Student: The target is a bacterial nucleotidyltransferase.

Target sequence: MKKYENYVSALNSLRKAPEQDLGNDFIQSGIIDKFGLQFELGWKLFKALLAYEGDPVSASGSPRDVLKTAFQYYDFMDESLWLRMLRDRNDSAHIYDEERARRLVDAIIADYIPEFERANQGLVARYGEALND

Starting nanobody sequence: EVQVVESGGGLVQPGGSLRLSCAASGFTISSSHIMLGWYRQAPGNQHERVAIIYKNDRIDYPDSVKGRFTISRDNAKNTGYLQMNSLKSEDTAVYYCAAHFTSRRPGDYWGQGTQVTVSS

The two are predicted to dock like this:
């Protein structure tokens, strides 16, 4: 499944965030951009998997609708954390002060990367070989 | 072995009713880690979901069957049901039940299907 491959490829890059010079504003912006991409790939991967399950939410353009329904199918998800990520992605619009950027980077490293990893592990356990279709 | 088996399909006149059964084995149909869904497929079409009980017990129907179809469970018999009323020729399809597990091993378990034909 190409969407799953893209999700894993992006995560391979994002998971390196703790190893970077976090005081550098170009690095902070890069981490935030990689988070935004990872989140987008994540909820769209759930959308595709829910289409596989036959759930009509797969026709929705709403990340919130997709995520709330995905939680019904996947108890490895932390629903409140995914909805917090949605809020932060939306709020990460093109204007940041230094304090807000650092708080988001800290949340990405402490909370969001582990959730993206948990989702990967849970999807492998749930679907196995079907992810490669 | 986890399994679901549909029964109760048949030939019925327009405006008639049928009750489909989904006998569950190898799991408890009322578990909070399982969602129960009913699906149908007419020739040349994709599967359409016609009813679901989500793990939080919320029930959902598409507009095409809302008000006519009712999904339910009988925990004592470990069996799910789809009550279909006011049947139309457009309801003609093979009907499937599916158990969707949420907390353990990958598992969408589909039955073999039961034919429903609505014809005068």
């Amino acid at each position: 499944m190409k969407k799953y491959e893209n999700y894993v490829s992006a995560l391979n890059s994002l998971r390196k965030a703790p190893e970077q010079d976090l005081g550098n504003d170009f690095i902070q912006s890069g981490i935030i951009d990689k988070f935004g991409l990872q989140f987008e790939l994540g909820w769209k991967l759930f959308k595709a998997l829910l289409a596989y399950e036959g759930d009509p939410v797969s026709a929705s353009g709403s990340p919130r609708d997709v995520l709330k329904t995905a939680f019904q199918y996947y108890d490895f998800m932390d629903e409140s954390l995914w909805l917090r990520m949605l809020r932060d992605r939306n709020d990460s619009a093109h204007i940041y002060d230094e304090e807000r950027a650092r708080r988001l980077v800290d949340a990405i490293i402490a909370d969001y990367i582990p959730e993206f990893e948990r989702a990967n592990q849970g999807l492998v356990a749930r679907y196995g070989e079907a992810l490669n279709d | 072995e986890v399994q679901v088996v549909e029964s109760g399909g048949g030939l019925v006149q327009p405006g008639g009713s049928l009750r489909l059964s989904c006998a569950a084995s190898g799991f408890t149909i009322s578990s909070s880690h399982i969602m129960l869904g009913w699906y149908r497929q007419a020739p040349g079409n994709q599967h359409e979901r016609v009813a679901i009980i989500y793990k939080n017990d919320r029930i959902d129907y598409p507009d095409s069957v809302k008000g006519r179809f009712t999904i339910s469970r009988d925990n004592a018999k470990n069996t799910g049901y789809l009550q279909m009323n006011s049947l139309k020729s457009e309801d003609t399809a093979v009907y499937y039940c599916a158990a969707h597990f949420t907390s353990r091993r990958p598992g969408d378990y589909w039955g073999q299907g039961t034919q429903v034909t609505v014809s005068s």

Tutor: Every structure and binding outcome here is a computer prediction, not a measurement.

Student: Numbering each chain sequentially, the first mutant combines I52L and Y54H in CDR2. Ile52 grazes the target's Tyr73, while Tyr54 hydrogen-bonds to the target's Asp55 and rests against its Gln72. Would you keep this mutant or drop it?

Tutor: Drop it; predicted binding suffers, so the starting design remains the current lead. The mutant has no reliable bound position. The shorter histidine may fail to reach the target's Asp55, but either edit could be responsible.

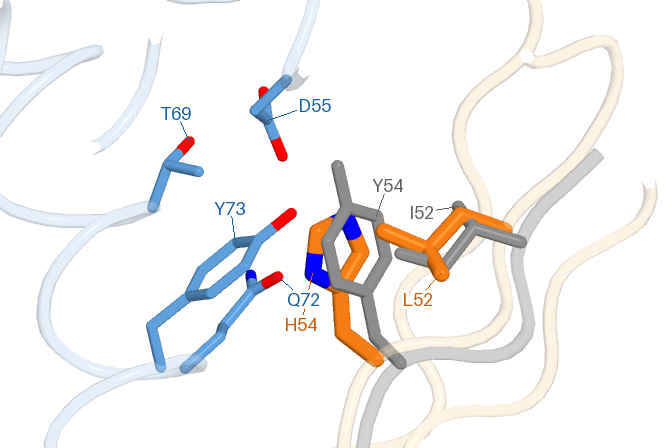
Y54H and I52L near the target's Asp55, Thr69, Gln72 and Tyr73, with old side chains gray, new ones orange and target residues blue. Only one of the repeated predictions is pictured each time, with dashes for its possible hydrogen bonds; only those that persist from model to model count as bonds in the text.

Student: Lys55, also in CDR2, lies against the target's Phe71 and Gln72. Its side chain hydrogen-bonds to the backbone of Phe71, and its own backbone to Gln72. Does K55P tend to improve or spoil binding?

Tutor: It tends to spoil it in the predictions, and no convincing complex forms. Proline has neither lysine's long, amine-tipped side chain nor a backbone NH, so it probably gives up hydrogen bonding and may distort the loop.

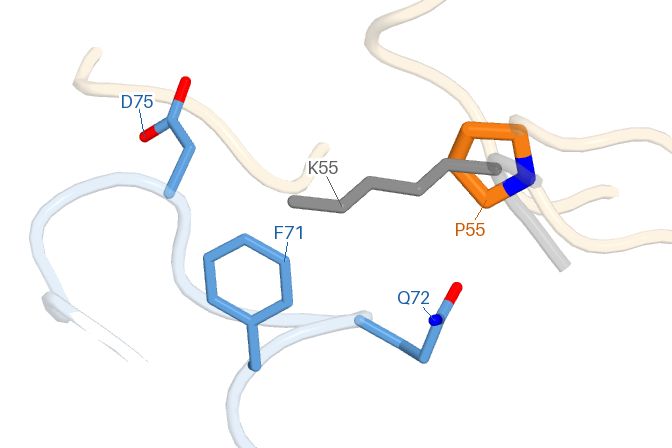
K55P laid onto the earlier design's pose, beside the target's Phe71, Gln72 and Asp75.

Student: Met35 in CDR1 sits against the target's Gln72 and Tyr73. Asp108 in CDR3 forms a salt bridge with the target's Arg126, but is also near its negatively charged Glu53. Should M35H with D108Y go into the affinity-maturation round?

Tutor: No; the pair is predicted to undermine binding, and its placement is uncertain. Tyrosine removes the repulsion but also the salt bridge, while histidine puts a polar ring at a packing position. Either could be costly.

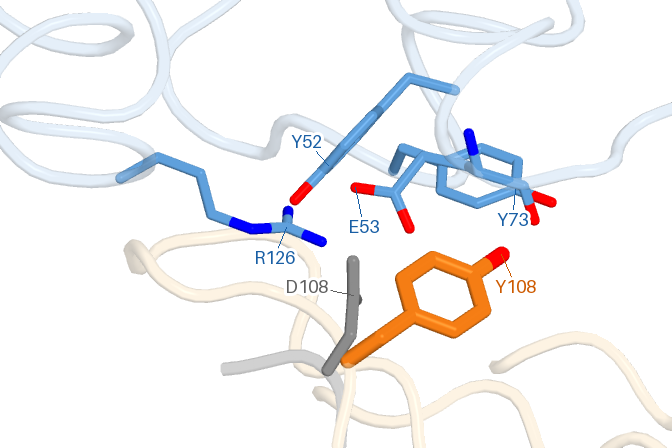
D108Y laid onto the earlier design's pose, with the target's Tyr52, Glu53, Tyr73 and Arg126.

Student: Another mutant pairs K55F with D108Y, replacing the lysine that holds the target's Phe71 and Gln72 and the aspartate that pairs with its Arg126. Does that make the association less stable?

Tutor: Yes, the modelled association becomes less stable, with no dependable contacts to inspect. Aromatic bulk probably cannot stand in for these charged side chains, though I can't divide the loss between the edits.

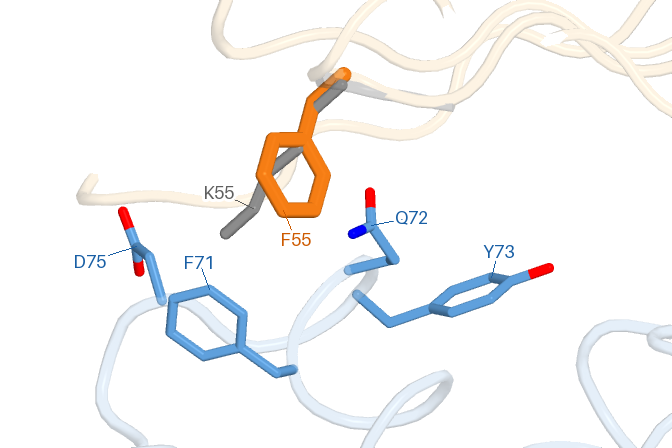
K55F overlaid on the earlier design's pose, near the target's Phe71, Gln72, Tyr73 and Asp75.

Student: What about K55P with P106G? Lys55 has those bonds to the target's Phe71 and Gln72, while Pro106 in CDR3 only brushes the target's Arg126. Is this predicted to improve on the current lead?

Tutor: No, it is a predicted step backward, without a settled binding mode. K55P is unfavorable alone and may account for this, so we learn little about P106G.

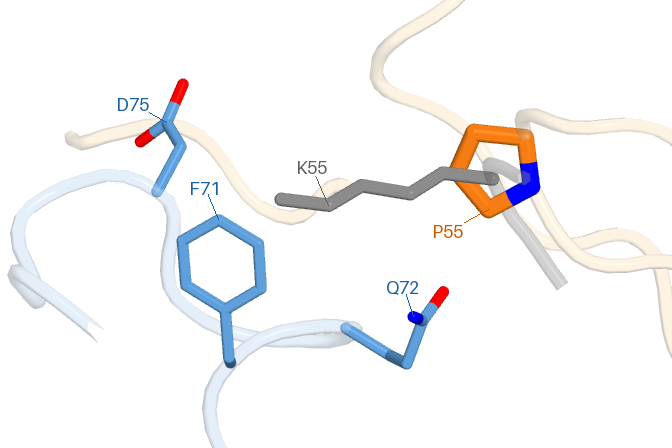
K55P on the earlier design's pose, with the target's Phe71, Gln72 and Asp75.

Student: H100I and G107A both lie in CDR3. His100 makes marginal contact with the target's Glu53 and Tyr73, as Gly107 does with the target's Arg126. Keep the pair or drop it?

Tutor: Keep it; predicted binding improves greatly, and this becomes the current lead. Ile100 now packs against the target's Tyr73 and Ala107 against its Arg126. Over in CDR2, Asn56 also settles against the target's Gln72. Closer nonpolar packing is a plausible reason, although neither edit can take the credit alone.

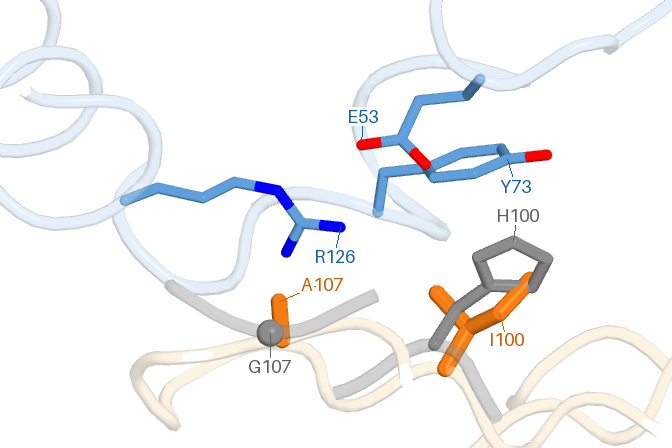
H100I and G107A beside the target's Glu53, Tyr73 and Arg126.

Student: In this lead, the binder's Pro106 has no consistent contact with the target. Does P106G by itself tend to help or harm binding?

Tutor: It is predicted to help, so it joins the current lead. Gly106 only skims the target's Arg126, and the binder loses the packing of Thr102 on the target's Asp75 and of Ala107 on its Arg126. The contacts don't explain the gain. Perhaps glycine allows a loop shape that rigid proline forbids.

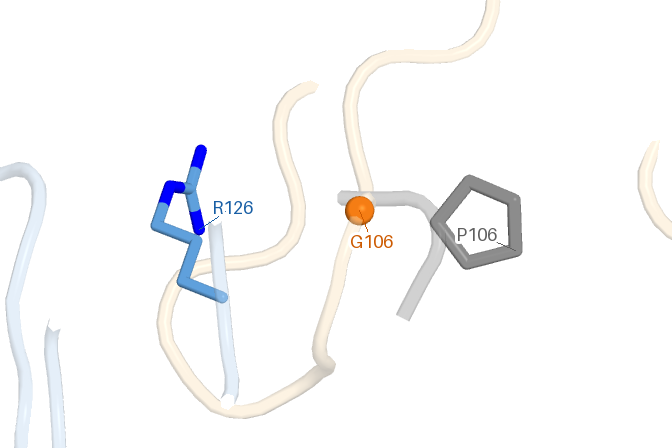
P106G beside the target's Arg126.

Student: The binder's Met35 leans on the target's Gln72 and Tyr73, and Arg105 in CDR3 just reaches the target's Ala125. Should M35I with R105G go forward?

Tutor: Yes; the pair boosts computed binding, and both edits enter the current lead. Ile35 keeps methionine's partners, Gly105 lightly touches the target's Ala125 and Arg126, and the neighboring Gly106 gains a backbone hydrogen bond to that arginine. A second glycine may let CDR3 fit more closely, or the stiffer isoleucine may pack better; their effects aren't separated.

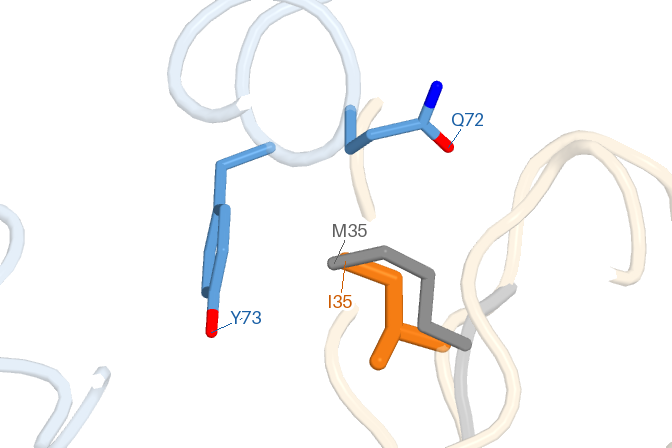
M35I against the target's Gln72 and Tyr73.

Student: The binder's Ile100 rests on the target's Tyr73. Does I100F destabilize the association?

Tutor: Yes, it is predicted to be far less stable, so isoleucine stays. Phe100 still meets that tyrosine, and the binder's Tyr39 gains a hydrogen bond to the backbone of the target's Glu53, but its Asn56 loses packing against the target's Gln72. With histidine also belonging to a weaker design, I suspect a ring fits here less well than a compact aliphatic group.

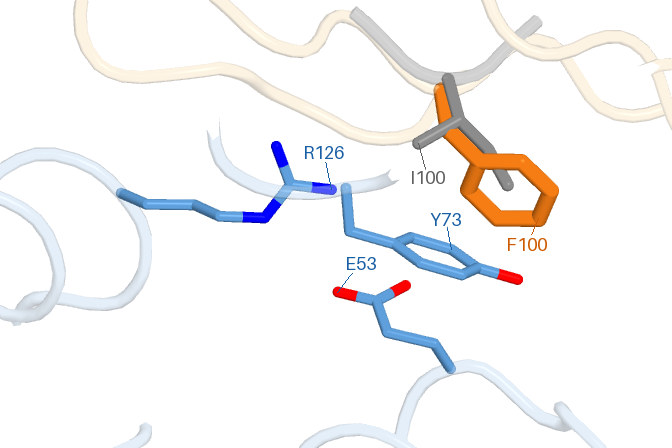
I100F among the target's Glu53, Tyr73 and Arg126.

Student: The backbone of the binder's Gly106 hydrogen-bonds to the target's Arg126. Is G106A expected to be an improvement on the current lead?

Tutor: No, it is a large step backward in the predictions. Ala106 loses that bond and only grazes the arginine, although the binder's Asn56 gains a hydrogen bond to the target's Gln72. Glycine outperforms both alanine and proline here, suggesting that the loop needs backbone angles that a side chain makes difficult.

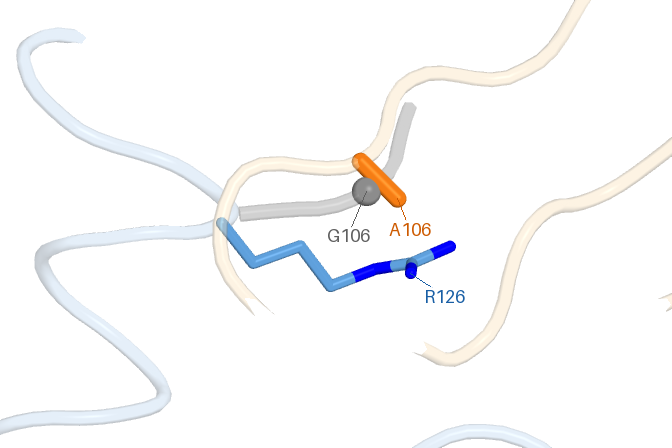
G106A next to the target's Arg126.

Student: The binder's Ala107 now has only a glancing contact with the target's Arg126. Would you keep A107E or drop it?

Tutor: Drop it; modelled binding suffers badly. Despite the nearby arginine, glutamate finds no lasting partner, and the binder's Asn56 stops packing against the target's Gln72. An unpaired charge beside the binder's own Asp108 may unsettle the loop.

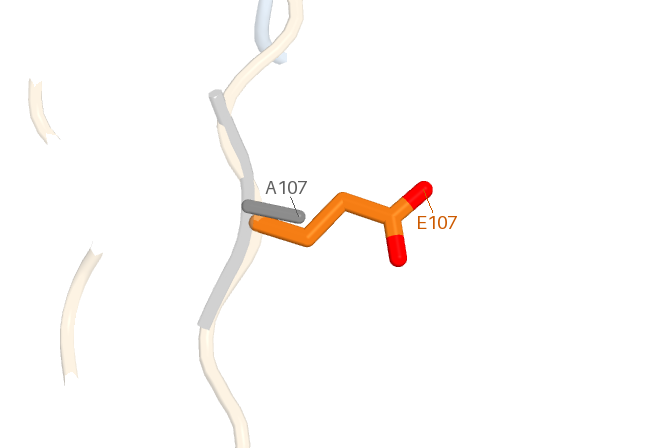
A107E, with no target residue close enough to be drawn.

Student: Thr102 in CDR3 lies on the target's Tyr73 and hydrogen-bonds to its Asp75, both backbone to backbone and through the side chain. The binder's Gly106 bonds to the target's Arg126. Does T102R with G106D tend to improve or spoil binding?

Tutor: It is expected to spoil it severely, leaving no trustworthy arrangement of the complex. Losing glycine could be enough, judging by G106A, and arginine may also be too long for threonine's place.

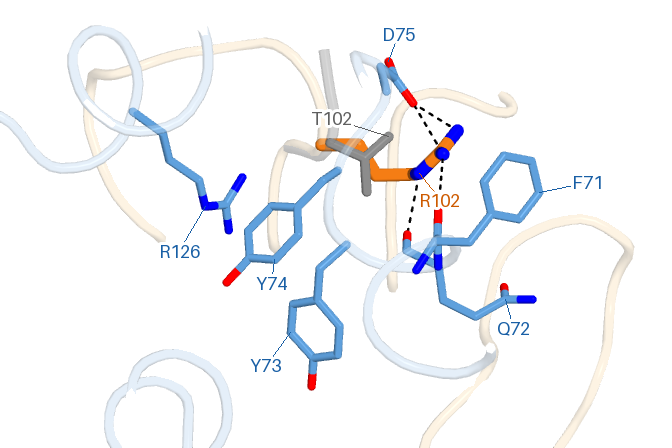
T102R with the target's Phe71 through Asp75 and Arg126.

Student: His33 in CDR1 hydrogen-bonds to the target's Asp75. Does H33D belong in the affinity-maturation round?

Tutor: No; it weakens predicted binding. The hydrogen bond disappears, and Asp33 keeps only faint contact with the target's Asp75. Both carboxylates are normally negative and cannot donate a hydrogen bond, which probably explains the loss.

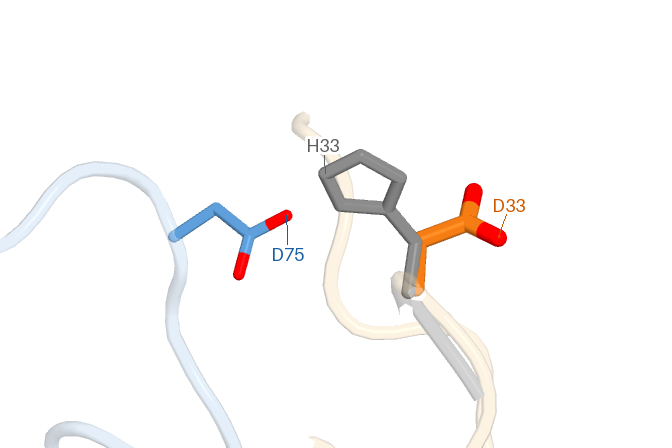
H33D beside the target's Asp75.

Student: In the current lead, Lys55 has a salt bridge to the target's Asp75 as well as its contacts with Phe71 and Gln72. Phe101 in CDR3 bonds through its backbone to the target's Arg126. Does K55P with F101R make the association less stable?

Tutor: Yes, far less stable as modelled, and the binder can't be placed with confidence. Proline is again a likely cause. The new arginine might also repel the target's Arg126, but this mutant can't establish that.

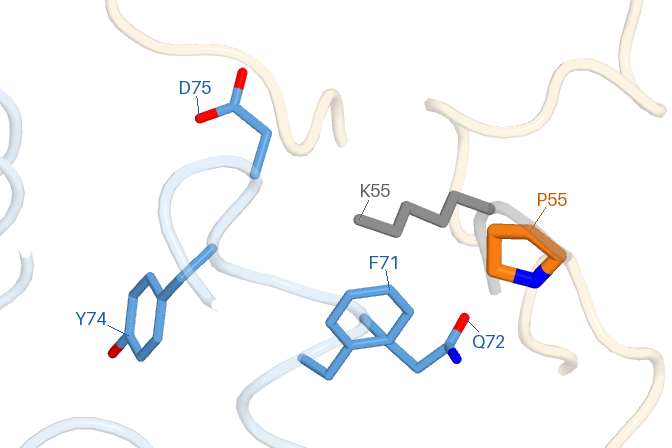
K55P near the target's Phe71, Gln72, Tyr74 and Asp75.

Student: Consider K55L with T102V. Both original residues bond to the target's Asp75, with the lysine also engaging its Phe71 and Gln72, and the threonine its Tyr73. Is the pair predicted to beat the current lead?

Tutor: No, it is predicted to fall far behind, with no clear docking position. Valine is about threonine's size but lacks the hydroxyl, and leucine lacks lysine's amine. That suggests at least one of these polar groups matters.

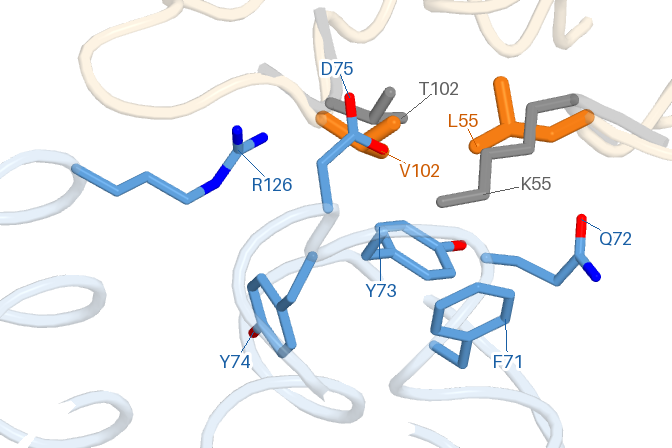
T102V and K55L laid onto the earlier design's pose, with the target's Phe71 through Asp75 and Arg126.

Student: The binder's Tyr54 bonds to the target's Asp55 and nestles against its Thr69, Gln72 and Tyr73. Arg104 in CDR3 rests on the target's Ala125. Would you keep Y54N with R104K?

Tutor: I would drop it; computed binding falls sharply, and the bound geometry is unresolved. Lysine preserves arginine's charge, so I suspect the lost tyrosine more. Asparagine, like histidine earlier, lacks its reach, though neither appears as a single edit.

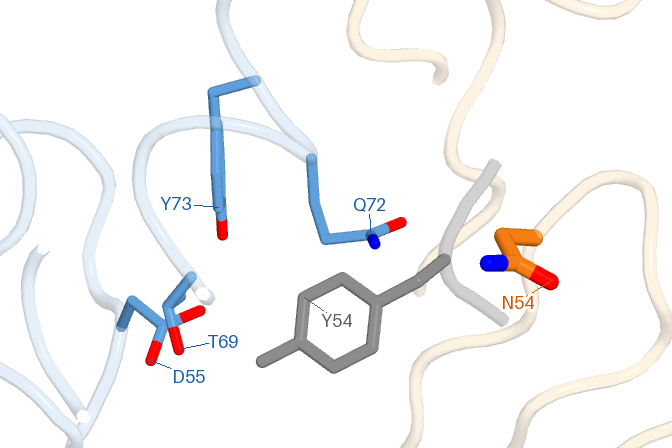
Y54N overlaid on the earlier design's pose, near the target's Asp55, Thr69, Gln72 and Tyr73.

Student: The binder's Asp108 still pairs with the target's Arg126 while lying near the like charge of its Glu53. Does D108A tend to improve or spoil binding?

Tutor: It spoils predicted binding by a wide margin. Ala108 has no stable target contact, the binder shifts, and its Asn56 loses both packing and a backbone hydrogen bond with the target's Gln72. The salt bridge seems to anchor the orientation, outweighing the nearby repulsion.

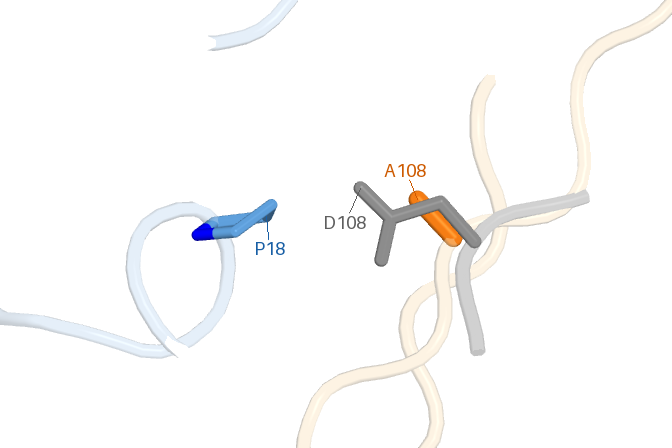
D108A with the old binder laid onto the new pose, showing the target's Pro18.

Student: The binder's Ile35 sits against the target's Gln72 and Tyr73, while its Thr102 touches the same tyrosine and bonds to the target's Asp75. Should I35Y with T102L go forward?

Tutor: No; the pair is predicted to undermine binding heavily, and no credible pose emerges. Tyrosine may crowd a spot that accepts methionine or isoleucine, and leucine cannot make threonine's side-chain hydrogen bond. Either or both could be responsible.

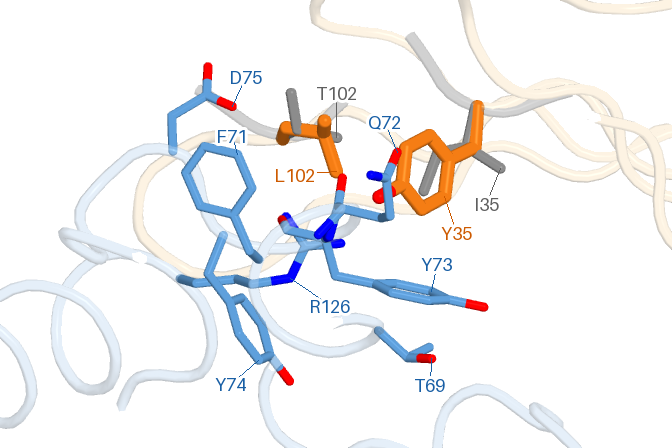
T102L and I35Y laid onto the earlier design's pose, with the target's Thr69, Phe71 through Asp75, and Arg126.

Student: Which design ranks best overall?

Tutor: The one carrying M35I, H100I, R105G, P106G and G107A. Its predicted binding is far better than the starting design's, and its interface is modelled with confidence.

Its sequence: EVQVVESGGGLVQPGGSLRLSCAASGFTISSSHIILGWYRQAPGNQHERVAIIYKNDRIDYPDSVKGRFTISRDNAKNTGYLQMNSLKSEDTAVYYCAAIFTSRGGADYWGQGTQVTVSS

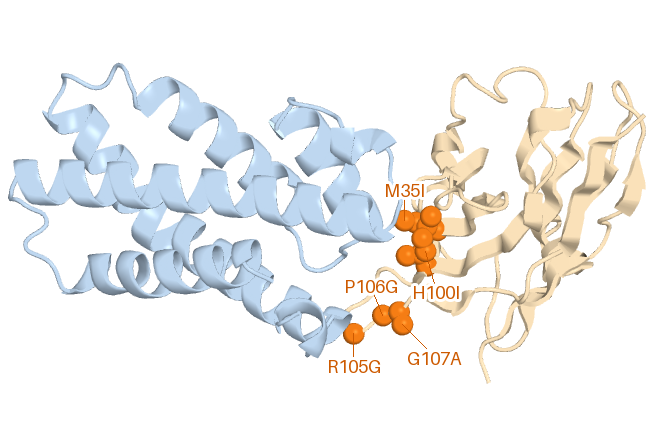
The whole final complex, with the target pale blue, the binder pale orange and side chains that differ from the start as orange spheres.

Student: So what does this target want from a binder?

Tutor: The predictions favor compact aliphatic packing surrounded by polar anchors. Isoleucines at binder positions 35 and 100 cover the target's Tyr73. The binder's His33, Lys55, Thr102 and Ser103 backbone engage the target's Asp75, while its Lys55 and Asn56 hold the target's Gln72. The binder's Tyr54 and unvaried framework Arg49 meet the target's Asp55.

For the target's Arg126, they favor a negative charge at binder position 108 and backbone hydrogen bonds from the binder's Phe101 and Gly106, with glycine itself preferred at 106.

Single edits argue against proline at binder position 55, phenylalanine at 100, alanine at 106 or 108, and acids at 33 or 107. Less directly, paired edits warn against rings at 35 and against replacing the binder's Tyr54 or Thr102.